# Reshaping a minibinder against bacteriohemerythrin

A cysteine sits in a loop beside the helices that form most of this site on bacteriohemerythrin from *Hydrogenophaga*. A 70-residue helical minibinder lies across both loop and helices.

Target: MHPTHPHLPEGMRTGDERMDSTHDGFMDLMQTLRDTPPTERLPAYDALVRHTEAHFAQEEQWMAELGLPPQNCHAGQHANVLETLHEVGKRARQGDLGLIERMLDALDEWFALHVVAMDSALADALRAHAAAQSEAARARSSVLSTLP

Starting binder: MSLEEELRKIIEEKKGSSFEERGEAFLELFKSRGVDVEDPNILHFFRSQKIIAKKLGLPLPKSVKKLLSQ

Here is the predicted structure of the unmutated complex.
């Protein structure tokens, strides 16, 4: 096995270590798939799907913590991508193995846009939320210390 | 119901339907809610659909193609 050092392109770092680490894992699995002979890709493809499910679920949990903005389609895009991933897997098992390569090409281009447009905004919102929570906790502690 | 919850409902209700049919349903949902479909987040949603459709050789609805060509 070749060592892989998946580093997000400079413009794709969100600044959230947890999110960036998961994105590195996604890119690593994508590379593993490209390095796998097409007839042997199904197990690695299933691993990519499971990683993506966990990754999207984690981000959606963070969105829930933020109270989900009314016009945020981020989770909806996750759901549609996952449905497409599952459909590709089904067709690949039925013999259309070349579809996995096309899905990888789609994910390469999609992921770059998704991270820059949506994940970066989520990372910014998470930082702002954490700062607000710390400030509220300090204010609450100060009020409690002044009660008669 | 939030916009996100309605998008997921379309995916579940349209499971087994074509990629094109789901795309049309998404755009109809946004318009029915009075959402500005030229909002950057909405355009990004459909740009993602276009990327996937192109790479997988799947049709994209004419209404979505028109939206993205503006």

Every structure and binding outcome here is computed, not measured.

The binder's first two helices meet the target from Q71 to E87, with binder F30 against the cysteine, C73. Its third helix reaches further, to target W110 and its neighbours. Each mutant is made from, and compared with, the best design so far, called the parent.

## Mutant 1: R22H, F30V, D39L

With R22H, F30V and D39L, the predicted grip is far looser than before. In the parent, R22 forms a salt bridge with target E87, F30 rests on target C73, and D39 has no steady partner. The mutant cannot be placed reliably; shortening either contacting side chain could be responsible.

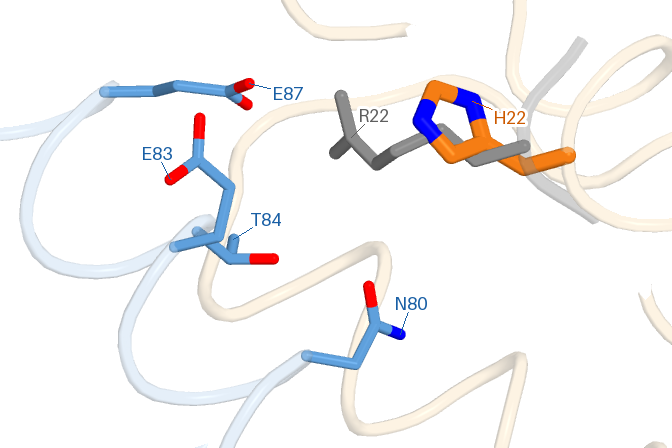
R22H is overlaid on the parent's pose, with the old side chain gray, the new one orange, and target N80, E83, T84 and E87 blue. These views use one predicted model apiece and draw its polar contacts as dashes; the text counts only contacts that most of the models share.

## Mutant 2: I11A

I11A appears highly detrimental to predicted binding. The isoleucine, in helix 1, lies against target A79, N80 and E83. With alanine, no convincing complex emerges, probably because one methyl group cannot fill that space.

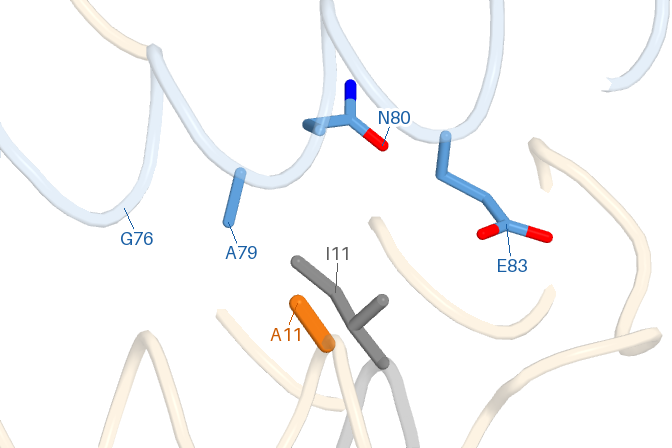
I11A is shown with target G76, A79, N80 and E83.

## Mutant 3: K62E

K62E is predicted to make a better binder. Neither side chain at this helix 4 position steadily touches the target, so contacts do not explain the gain. The parent now carries K62E.

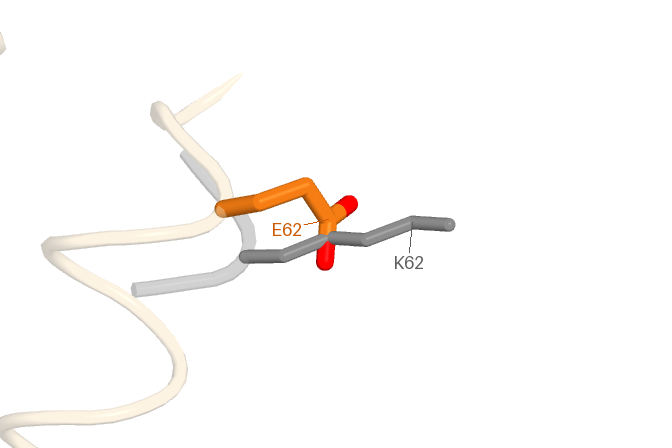
K62E is shown with no target residue near enough to draw.

## Mutant 4: R8L, F45Y, L56P

Against the parent, the mutant with R8L, F45Y and L56P is expected to bind far more weakly. The parent's R8 pairs with target E60, F45 covers target C73, G76 and Q77, and L56 nestles among target V88, L99, R102 and M103. The mutant has no dependable pose. Leucine removes a charge, tyrosine adds a hydroxyl and proline may distort helix 3, but their effects cannot be separated.

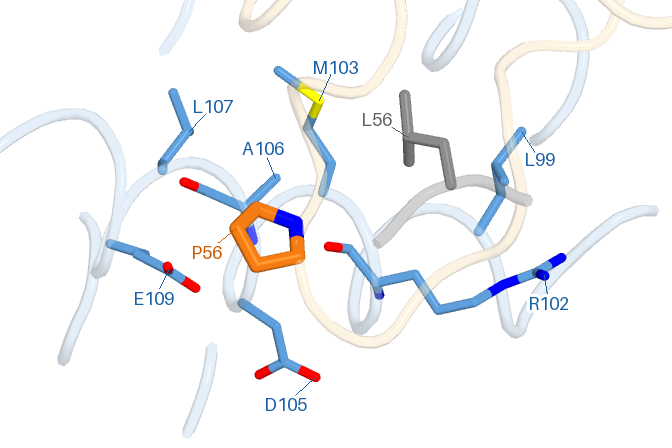
L56P is overlaid on the parent's pose near target L99, R102, M103 and A106.

## Mutant 5: R22L

R22L is strongly unfavorable for modelled binding. Leucine cannot keep the salt bridge from helix 2 to target E87, and the binder's placement becomes uncertain. This lone replacement suggests that arginine's charge or reach matters beside the acidic target surface.

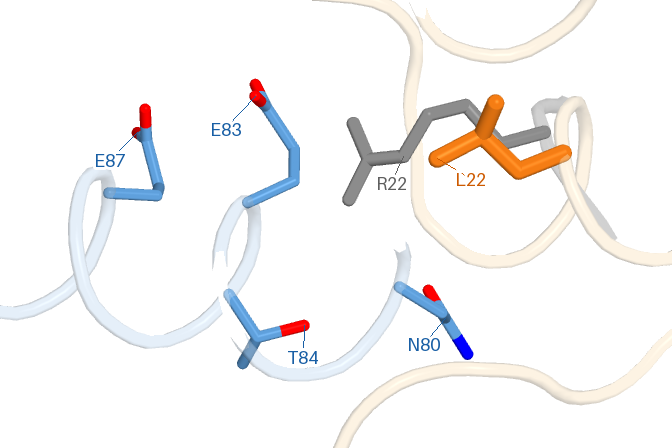
R22L is shown with target N80, E83, T84 and E87.

## Mutant 6: K15F, F45L, I51E

Together, K15F, F45L and I51E greatly loosen the computed grip. The parent's K15, in a loop, touches target E83, while its I51 leans on target E109 and W110. No clear pose survives. Glutamate could repel target E109, though losing the binder's lysine or its ring over target G76 might matter as much.

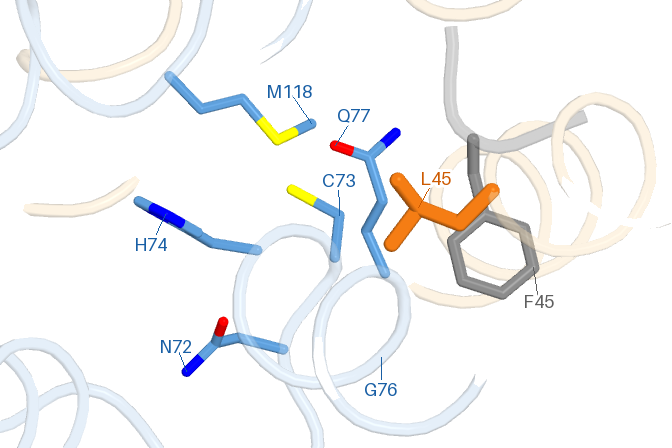
F45L is shown with target residues including C73, G76 and Q77.

## Mutant 7: E4K

E4K appears detrimental to binding in the prediction. The helix 1 glutamate touches target A75 and sits near the like-charged target E60. Lysine turns that apparent repulsion into a salt bridge, and binder R22 gains hydrogen bonds to target N80 and T84. However, the A75 contact goes, binder I11 leaves target A79 and N80, and binder S48 loses packing against target Q77. The new bonds may not repay the lost fit.

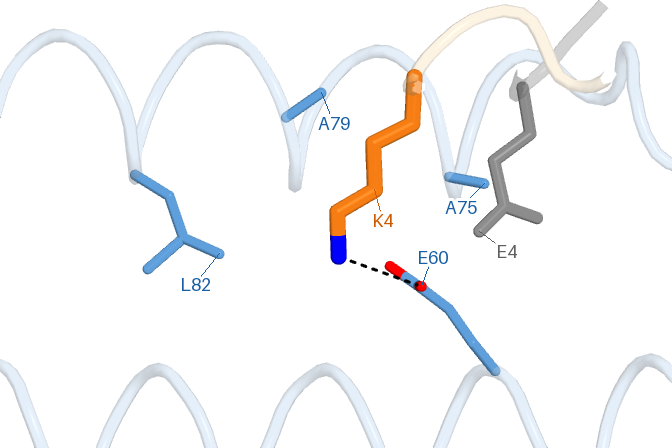
E4K is shown near target E60, A75, A79 and L82, with the parent overlaid on the mutant's pose.

## Mutant 8: R22L, V35N, I51M

R22L, V35N and I51M yield a far worse predicted binder. The salt bridge to target E87 is again impossible, and the side chains facing target Q71 (binder V35) and W110 (binder I51) change too. No trustworthy complex results. R22L was already damaging alone, so this says little about its companions.

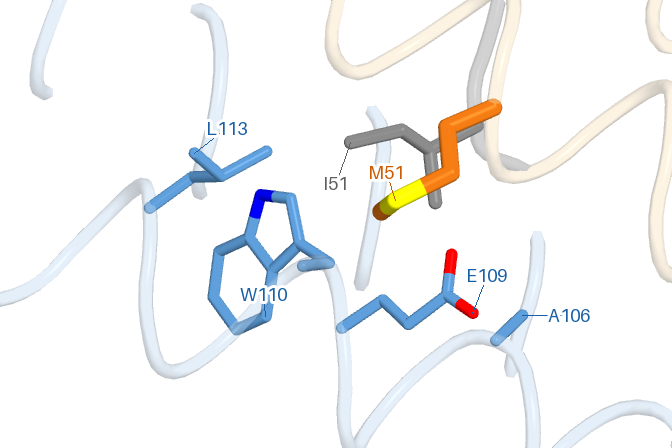
I51M is shown with target A106, E109, W110 and L113.

## Mutant 9: I11V

Compared with the parent, the I11V mutant is predicted to bind far more tightly. Valine is one carbon smaller, yet still reaches target A79, N80 and E83. Binder L7 now meets target C73, and binder R22 adds a hydrogen bond to target N80 and packing against E83. Binder E4 no longer lies close to target E60, although binder S48 loses its packing against target Q77.

A modest trim plausibly lets the helices settle, whereas alanine removes too much. I11V joins K62E in the parent.

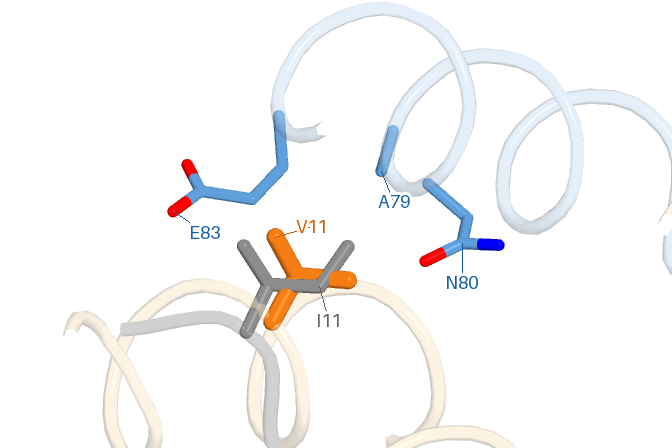
I11V is shown with target A79, N80 and E83.

## Mutant 10: V35M

V35M is very unfavorable for computed binding. This loop valine has no steady contact in the current parent, while methionine reaches target Q71. Binder S48 regains its packing, but binder E4 is back beside target E60. The longer side chain may undo the seating that came with I11V.

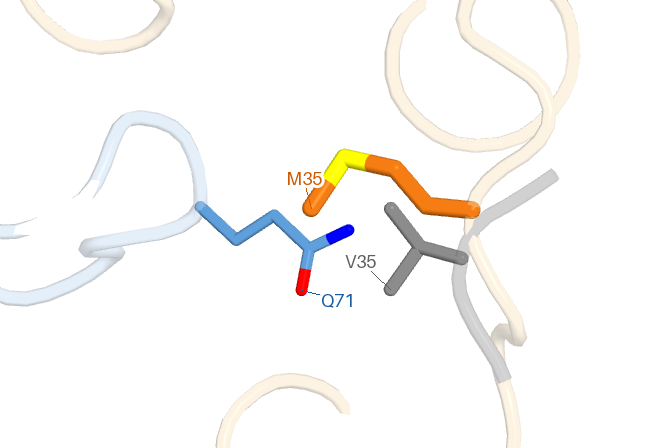
V35M is shown with target Q71.

## Mutant 11: E4R

The E4R mutant's modelled grip is much looser than before. In this parent, E4 tucks against target N72 through A75 and hydrogen-bonds to the backbone of target C73, H74, A75 and G76. Arginine keeps the A75 contact and bridges to target E60, but loses those bonds. A carboxylate can accept hydrogen bonds from backbone amides and arginine cannot, which may explain the poor trade.

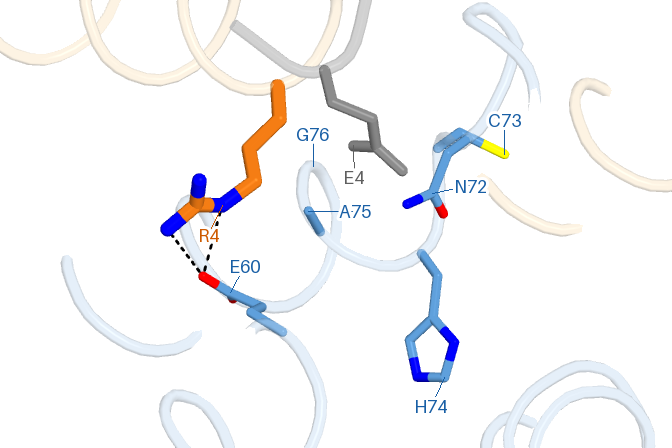
E4R is shown with target E60 and N72 through G76.

## Mutant 12: E4Y

E4Y looks severely detrimental to predicted binding. Tyrosine touches only target A75 and makes none of glutamate's backbone bonds. Binder R8 loses its bridge to target E60, and binder L7 and F45 leave target C73, which binder I42 now touches. Removing the negative charge seems to cost more than it relieves.

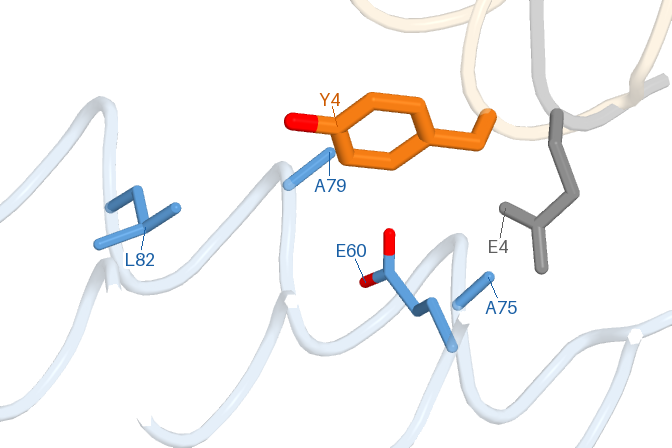
E4Y is shown near target E60, A75, A79 and L82, with the parent overlaid on the mutant's pose.

## Mutant 13: E4I, F30L, F45A

E4I, F30L and F45A are expected to make a much worse binder. They remove the backbone-binding carboxylate and both aromatic rings around target C73, leaving the pose unresolved. Any of these losses could contribute.

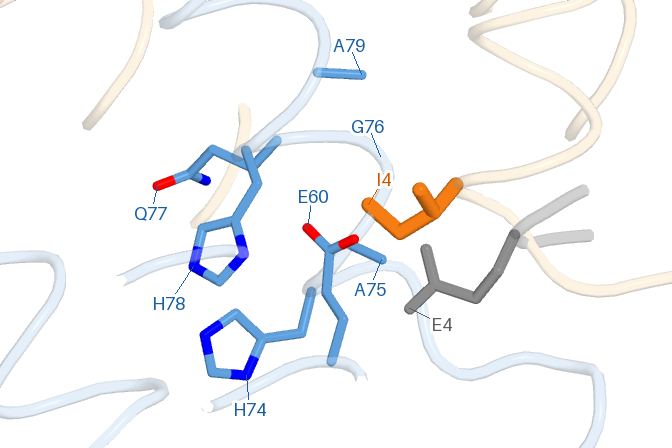
E4I is overlaid on the parent's pose near target E60 and H74 through A79.

## Mutant 14: L3M, R22G, Q49S

Set beside the parent, the mutant with L3M, R22G and Q49S has far weaker predicted binding. The parent's L3 touches target Q71, its R22 engages target N80, E83 and E87, and its Q49 grazes target N80. The mutant finds no reliable placement. Glycine is a likely culprit, since it deletes the arginine side chain and can destabilize a helix, but it is not tested alone.

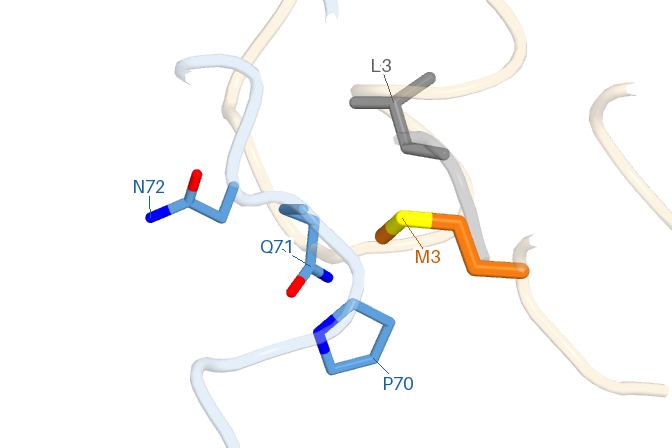
L3M is overlaid on the parent's pose near target P70, Q71 and N72.

## Mutant 15: K9R, Q49N, K50R

The combination of K9R, Q49N and K50R is favorable for predicted binding. In helix 3, glutamine only brushes target N80, whereas the shorter asparagine hydrogen-bonds to it. Binder positions 9 and 50 have no steady contact before or after. The new bond is a plausible explanation, though the credit belongs to the set, and all three are carried forward.

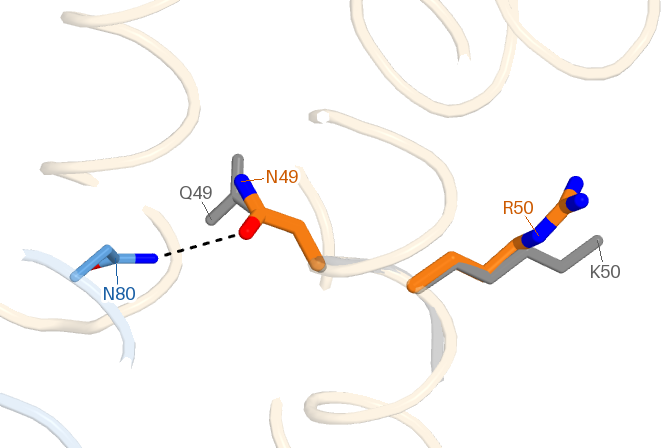
Q49N and K50R are shown with target N80.

## Mutant 16: F19H, N41S, I51M

With F19H, N41S and I51M, the expected grip is far looser. The parent's F19 skims target N80 and T84, and its N41 skims target C73 and M118, while its I51 sits against target E109, W110 and L113. The mutant's pose is uncertain. Flexible methionine may fit less well than branched isoleucine, but I51M never appears alone.

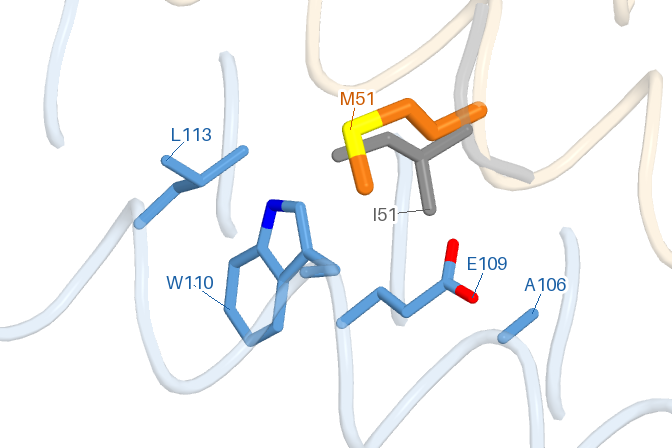
I51M is shown beside target A106, E109, W110 and L113.

## What this target wants

The best design is mutant 15, which carries K9R, I11V, Q49N, K50R and K62E. It has a confidently modelled interface and is predicted to bind far better than the start.

Final binder: MSLEEELRRIVEEKKGSSFEERGEAFLELFKSRGVDVEDPNILHFFRSNRIIAKKLGLPLPESVKKLLSQ

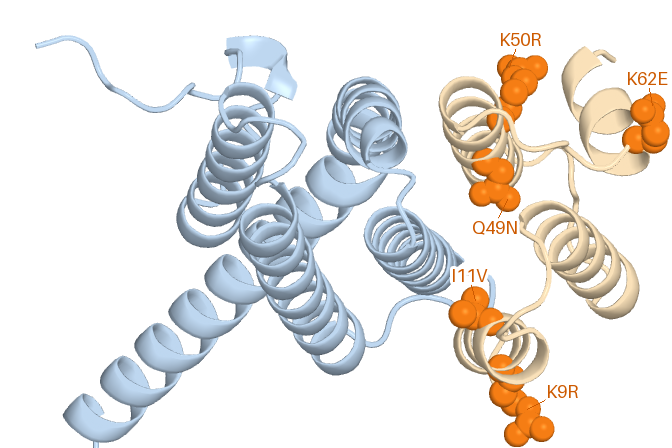
The final complex shows the target in pale blue, the binder in pale orange, and side chains that differ from the start as orange spheres.

The predictions favor three binder residues most clearly. Valine suits position 11, against target A79 and E83, better than isoleucine or alanine. Arginine suits position 22, beside target N80 and E83. Glutamate suits position 4, near target N72 and A75, although its backbone hydrogen bonds do not persist in the final model.

Other preferences rest on combined replacements and are less certain. They include phenylalanines at binder positions 30 and 45 around target C73, branched hydrophobic residues at 51 and 56 against target W110 and M103 respectively, arginine at 8 for target E60, and asparagine at 49 for target N80. Away from the interface, glutamate at binder position 62 is favored for reasons the contacts do not reveal.

The predictions argue against cutting binder position 11 down to alanine, replacing its R22, or putting methionine at 35. They also disfavor a positive residue at position 4, even though it gains a salt bridge to target E60.